# Reading a nanobody's interface with CmtR

An aspartate at the end of a helix, just before the chain turns into a loop, marks this site on CmtR, a helix-turn-helix transcriptional regulator. The binder is a 123-residue nanobody. All structures and binding effects described here are computed, and none is measured.

Target sequence: MLTCETRESALARLGRALADPSRCRILVALLDGVCYPGQLASHLGLTRSNVSNHLSCLRACGLVIATYEGRQVRYALADSHLTRALGELVQVVLAVDTDQPCPAEQAPLAGAVEMTGNRTGNR

Starting nanobody: DVQLVESGGGLVQPGGSLRLSCAASGFTIKNYTMSWFRQAPGKEREFIGAISLILGTTYYADSEKGRFTISRDNSKNTLYLQMNSLRPEDTAVYYCAAKGYGGSIYDEDYEYWGQGTLVTVSS

Modelled complex:
Amino acid sequence: MLTCETRESALARLGRALADPSRCRILVALLDGVCYPGQLASHLGLTRSNVSNHLSCLRACGLVIATYEGRQVRYALADSHLTRALGELVQVVLAVDTDQPCPAEQAPLAGAVEMTGNRTGNR
Amino acid sequence: DVQLVESGGGLVQPGGSLRLSCAASGFTIKNYTMSWFRQAPGKEREFIGAISLILGTTYYADSEKGRFTISRDNSKNTLYLQMNSLRPEDTAVYYCAAKGYGGSIYDEDYEYWGQGTLVTVSS
């Protein structure tokens, strides 16, 4: 049985994969059913090589799987729980007034103890 | 029971416009990818476009981009297809369809289909 720390580490790794805007756009398009690299590139305005690099990263992180269909490669989210979780996460963002960004994403400044009011939360 | 009912089809002259409706019952369209397909006499059914279940992102077949607009009204649980600059080649039975997570928006493996509405573009 995995410990809570192991699960927290896996969740943190997922968060790092989600921190890239292009990877997020690719994941949402996969959720929407756009499953081929050429279509992903076309719909997202990304190069084929950029999409391929991000898909390789997502595959290495365990978030997507590739299925070979002759000359095409079909990508899908690797797990139905991931699919549902991403679907819910995107809806939470859309359903909530975002007056304030999350303060935790603005990690404490290393020099915060010496700061004289110059720090602004950028949300 | 789940039901999709298309309406708004009819006879229209070339260059004209038409708005099709697809009223859904038995499920909430916000939670499904909703798509339009059409089938001309003697032809295979073809994908027109889709609106995604998560963010409402629209995807169109390249041949129809710019002339057709897909929208939904979640409060009326209704999908729409606005068709402008109609041509005789647009004559077909138009179908709406719904699927949940997964799969390709381009495949015809949708869970629910309407019975179709006929659009005839003729002088």

Numbering is sequential along each chain, not by an antibody scheme. In the starting CDR2, Ser52 and Tyr59 hydrogen-bond to that aspartate, target Asp32, while Ile54 and Leu55 lean on target Val90. In CDR3, Ile105 pairs its backbone with target Gly33, and Asp107 forms a salt bridge with target Arg74. Every substitution is made in the binder, starting from the best design so far, called the parent.

## The loops facing target Asp32 and Arg74

Which way does affinity shift with asparagine in place of Ser52 and aspartate in place of Ser104? Downward; a large drop is predicted, and the parent stays. Ser52 hydrogen-bonds to target Asp32, whereas Ser104 only grazes target Gly33, Cys35 and Arg74. The variant cannot be placed reliably on the target, so its contacts are unknown and neither substitution can be singled out.

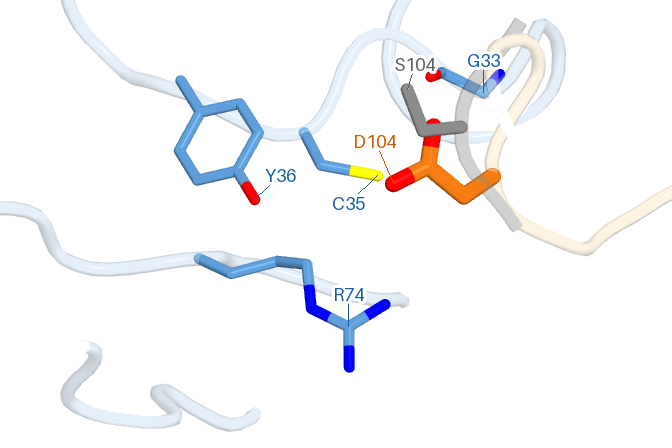
Aspartate in place of Ser104 near target Gly33, Cys35 and Arg74, with the old side chain gray, the new one orange and target residues blue. Each close-up shows one of several predicted models, with close polar atoms joined by dashes; only those that persist from model to model count as bonds in the text.

Would arginine in place of Tyr59, with glutamate in place of Asp107, hurt binding? Yes, it is predicted to hurt badly, and the pair is dropped. Tyr59 lies against target Asp32, Val34 and His43, and Asp107 pairs with target Arg74. Both new charges look complementary on paper, yet no dependable complex emerges, which suggests that matching charges is not enough.

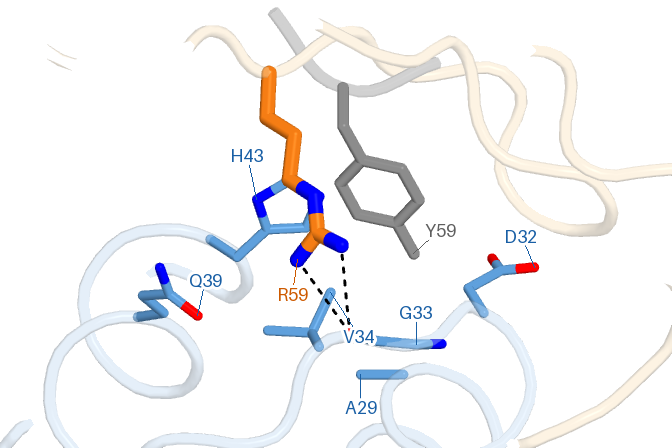
Arginine in place of Tyr59, with target Asp32, Val34, Gln39 and His43.

Would histidine in place of Gly103 be expected to weaken binding? Yes, far weaker binding is predicted, so glycine stays. Gly103 brushes target Gly33 and Arg74, and the variant's position is uncertain. A ring may not fit here, or the loop may need backbone angles that glycine adopts most easily.

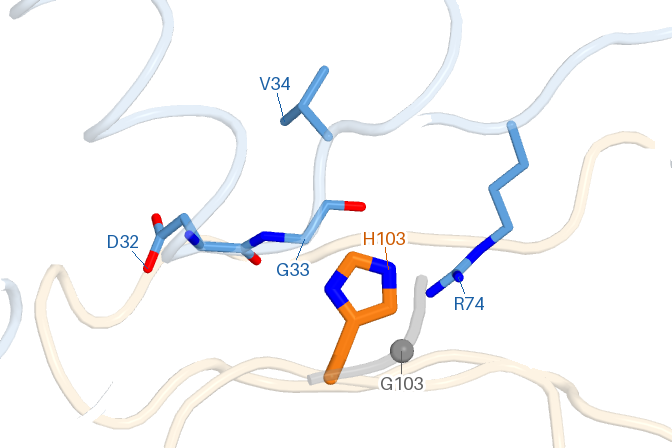
Histidine in place of Gly103, with target Asp32, Gly33, Val34 and Arg74.

Should serine in place of Ile54, with alanine in place of Gly103, be a priority to make? No; predicted binding falls sharply, and the parent stands. Ile54 rests on target Gly87 and Val90, a nonpolar contact that serine would probably fill poorly, while alanine adds a methyl group close to the target. With no trustworthy model of the complex, either could be responsible.

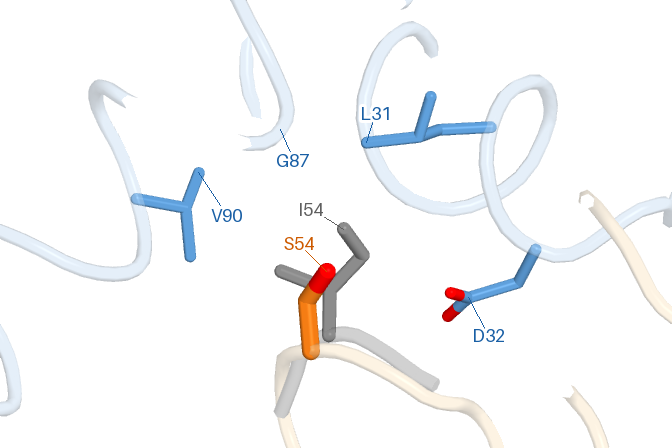
Serine in place of Ile54, laid onto the parent's pose, with target Leu31, Asp32, Gly87 and Val90.

## The surface around target Gln39 and His43

How should valine in place of Tyr59 rank against the parent? Above it in predicted binding, and it becomes the new parent. Valine gives up tyrosine's contacts with target Asp32 and Val34 but still touches His43. Elsewhere, binder Leu53 and Ile54 gain backbone hydrogen bonds to target Asp32, and Ile54 reaches target Val28. The smaller side chain plausibly lets CDR2 settle around the carboxylate.

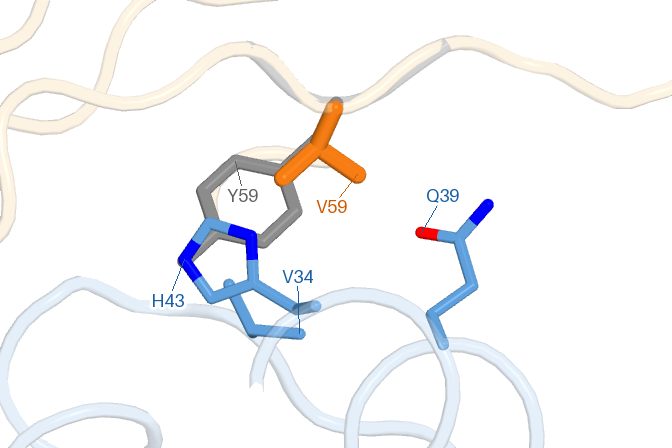
Valine in place of Tyr59, the old binder laid onto the new pose, with target Val34, Gln39 and His43.

In which direction do aspartate in place of Ser104 and histidine in place of Tyr106 move affinity? Downward, by prediction, so neither is kept. In this parent, Ser104 hydrogen-bonds to target Arg74, and Tyr106 spans target Val34, Cys35, Tyr36 and Gln39, hydrogen-bonding to the last. Aspartate gains a salt bridge to target Arg74 and a hydrogen bond to Tyr36, but histidine retains only the Tyr36 contact. Binder Thr57 and Tyr60 also lose their hydrogen bonds to target His43 and Gln39, respectively. These losses appear to outweigh the new charge pair.

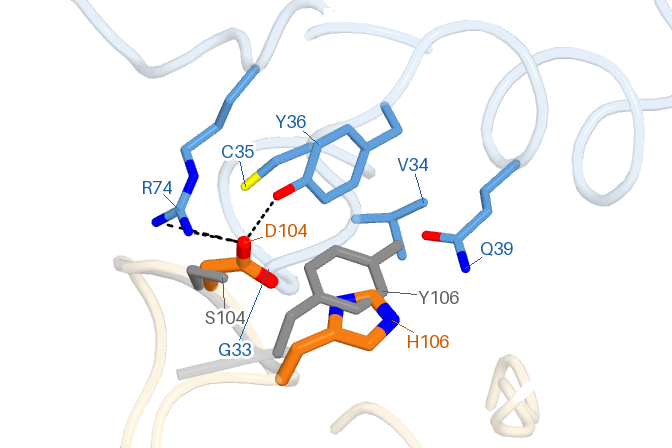
Histidine in place of Tyr106 and aspartate in place of Ser104, with target Cys35, Tyr36, Gln39 and Arg74.

Would lysine in place of Ser52 and isoleucine in place of Val59 loosen the binder's hold? Yes, a severe loss is predicted, and both are discarded. Lysine still touches target Asp32 but trades serine's hydrogen bond there for one to His43, which isoleucine, unlike valine, hardly reaches. Binder Tyr101 moves from target Thr83 toward Gly87 and Gln91, and binder Tyr60 loses its bond to target Gln39. The added bulk may push the interface out of register.

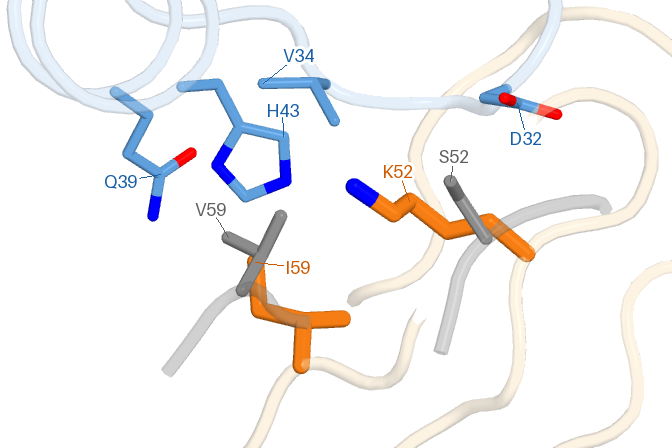
Lysine in place of Ser52 and isoleucine in place of Val59, with target Asp32, Val34, Gln39 and His43.

## Backbone contacts along target Leu31 to Gly33

Should one expect poorer binding with asparagine in place of Ile54 and leucine in place of Gly102? Yes, much poorer binding is expected, and the parent remains. Ile54 sits among target Val28, Leu31, Asp32 and Val90, while Gly102 bonds backbone to backbone with target Leu31. The variant has no convincing docked arrangement. An amide in a largely hydrophobic patch and a bulky group at a close backbone contact are both plausible causes.

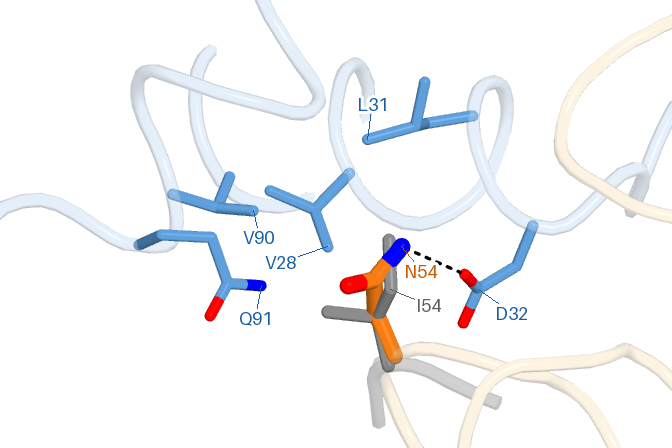
Asparagine in place of Ile54, with target Val28, Leu31, Asp32 and Val90.

Does threonine in place of Ser104, with leucine in place of Ile105, deserve priority? No; computed binding falls, and the pair is set aside. Threonine touches target Cys35 and Arg74 without serine's hydrogen bond, while leucine preserves isoleucine's contacts with target Gly33. Farther away, binder Ile54, Thr57 and Tyr60 lose links to target Val90, His43 and Gln39, respectively. Even conservative changes in CDR3 seem able to disturb the rest of the interface.

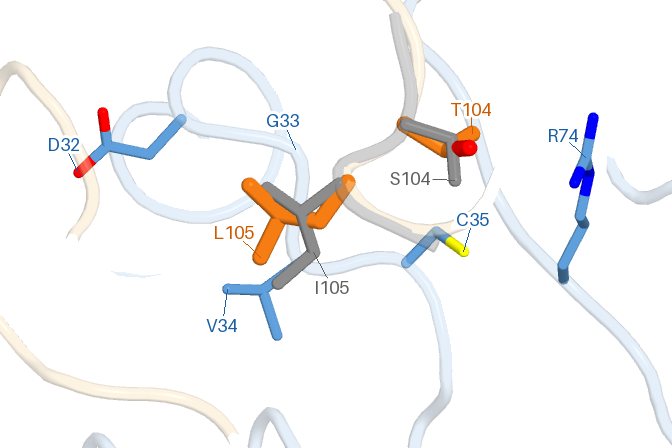
Leucine in place of Ile105 and threonine in place of Ser104, with target Gly33, Cys35 and Arg74.

## Side chains around target Asp32 to Val34

Where does threonine in place of Ser52, with isoleucine in place of Thr57, rank? Above the parent in modelled binding, so both are carried forward. Threonine keeps serine's hydrogen bond to target Asp32, and isoleucine replaces a hydrogen bond to target His43 with packing. Binder Tyr106 slips off target Val34 and Cys35. The added nonpolar surface may more than compensate, though the credit cannot be divided.

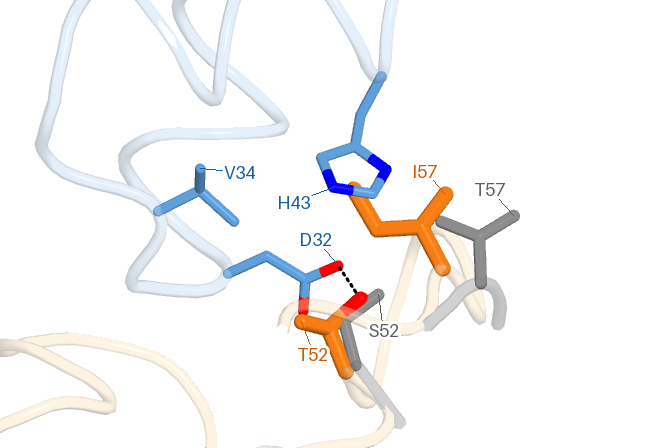
Threonine in place of Ser52 and isoleucine in place of Thr57, with target Asp32, Val34 and His43.

Which way does methionine in place of Ile105 shift affinity? Downward; a drop is predicted, and isoleucine stays. Methionine keeps the backbone bond and packing at target Gly33 and adds contact with Val34, while binder Leu55 gains contact with target Asp32. The contacts do not explain the loss, though branched isoleucine may hold the loop more firmly.

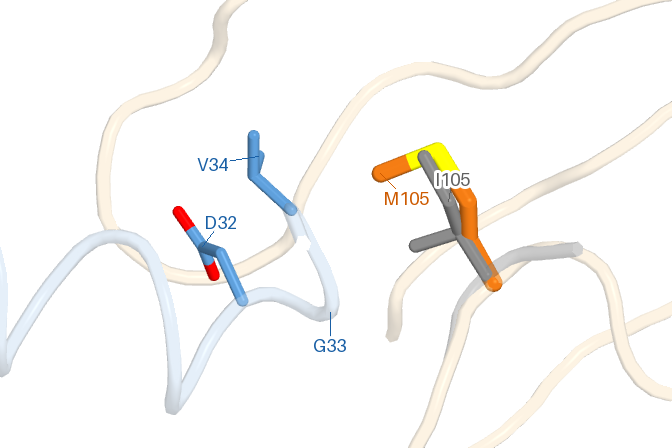
Methionine in place of Ile105, with target Asp32, Gly33 and Val34.

Would valine in place of Thr52 and leucine in place of Gly56 hurt binding? No, they are predicted to help, and this variant becomes the parent. Valine stays against target Asp32 without threonine's hydrogen bond. Gly56 only skims that aspartate, and leucine finds no consistent partner. Binder Asp62 gains a hydrogen bond to target Gln39, and binder Tyr106 returns to target Val34 and Cys35. The benefit may be indirect, arising from how either substitution seats the loop.

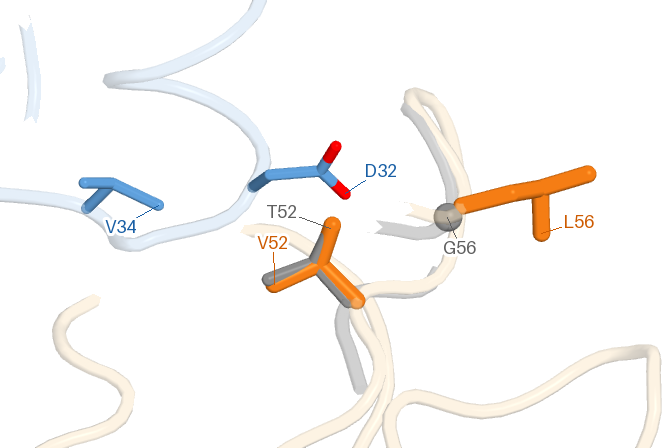
Valine in place of Thr52 and leucine in place of Gly56, with target Asp32 and Val34.

Would threonine in place of Val52 and glutamate in place of Asp107 be expected to weaken binding? Yes, weaker binding is predicted, and neither is adopted. Threonine restores the hydrogen bond to target Asp32, and glutamate keeps the salt bridge to target Arg74. However, binder Ser104 loses its bond to that arginine, and binder Tyr60 and Asp62 lose theirs to target Gln39. Either the longer acid or the returning hydroxyl could unsettle this network.

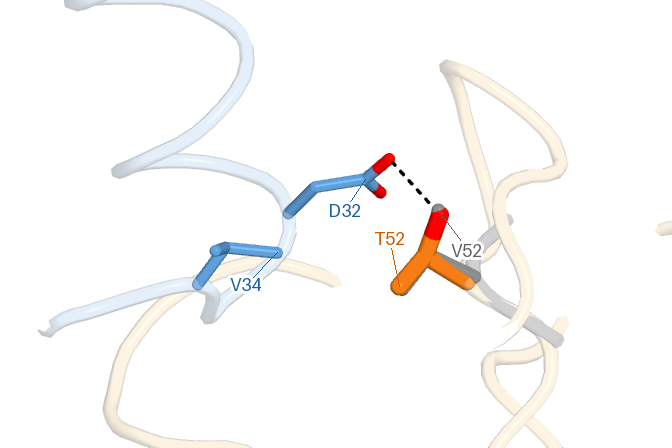
Threonine in place of Val52, with target Asp32 and Val34.

Is tryptophan in place of Leu55 worth prioritizing? No; predicted binding falls steeply, so leucine is retained. Both residues make a backbone bond to target Asp32, but leucine nestles against target Val28 and Ala29, whereas tryptophan lies against Leu44 instead. Binder Ser104 also loses its bond to target Arg74. The indole is probably too large for leucine's spot on the helix.

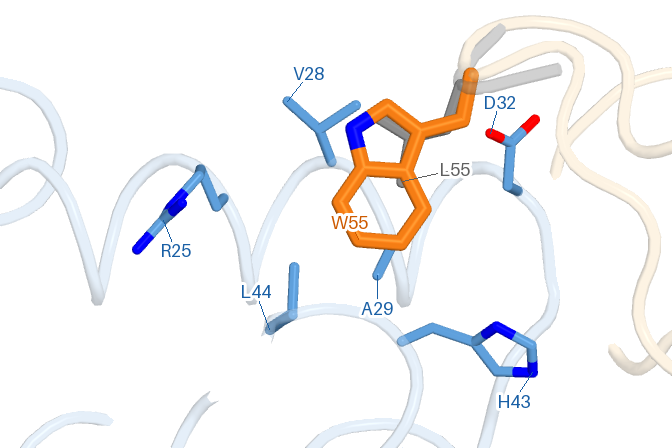
Tryptophan in place of Leu55, with target Val28, Ala29, Asp32 and Leu44.

How should alanine in place of Gly103, on its own, rank against the parent? Far below it in predicted binding, so the parent is unchanged. Gly103 makes only glancing contact with target Leu30, Gly33 and Cys35, yet one added methyl group leaves the binding mode unresolved. As with histidine, tight space or backbone geometry is the likely reason. Alanine alone could therefore account for the earlier loss when it accompanied serine at position 54.

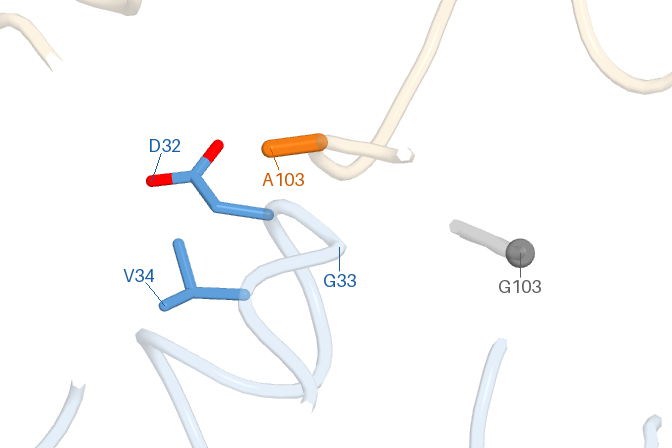
Alanine in place of Gly103, laid onto the parent's pose, with target Asp32, Gly33 and Val34.

## The interface as a whole

The best design carries valine in place of Ser52, leucine in place of Gly56, isoleucine in place of Thr57 and valine in place of Tyr59. It is predicted to bind far better than the start, and its interface is modelled with confidence.

Final nanobody: DVQLVESGGGLVQPGGSLRLSCAASGFTIKNYTMSWFRQAPGKEREFIGAIVLILLITVYADSEKGRFTISRDNSKNTLYLQMNSLRPEDTAVYYCAAKGYGGSIYDEDYEYWGQGTLVTVSS

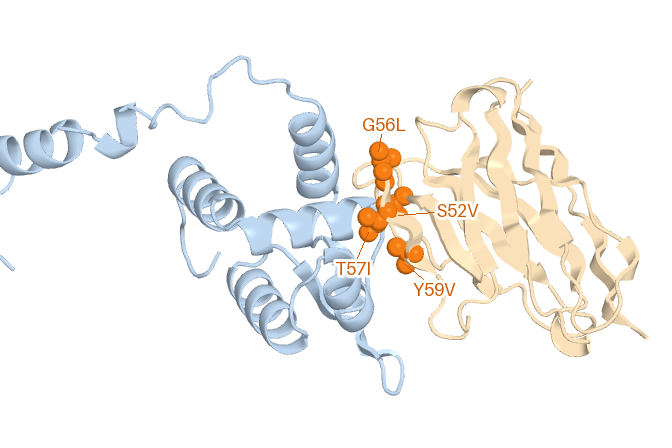
The whole final complex, with the target pale blue, the binder pale orange and side chains that differ from the start as orange spheres.

The predictions favor a CDR2 that holds target Asp32 through the backbone of Leu53, Ile54 and Leu55, surrounded by aliphatic side chains. Binder Val52 sits beside the aspartate, Ile54 and Leu55 cover the nonpolar patch around target Val28, and binder Ile57 and Val59 meet target His43. A side-chain hydrogen bond to the aspartate appears dispensable.

In CDR3, they favor glycine at 103 and retain the backbone bonds from Gly102 and Ile105 to target Leu31 and Gly33, with binder Tyr101 packed alongside. The best design engages target Arg74 with short polar side chains, Ser104 and Asp107, and target Gln39 with Tyr106 and framework Tyr60 and Asp62. The clearest things to avoid are a side chain at binder position 103, tryptophan at 55, methionine at 105 and tyrosine at 59. Lysine or asparagine at 52 and polar residues at 54 also look unfavorable, though that evidence comes only from paired substitutions.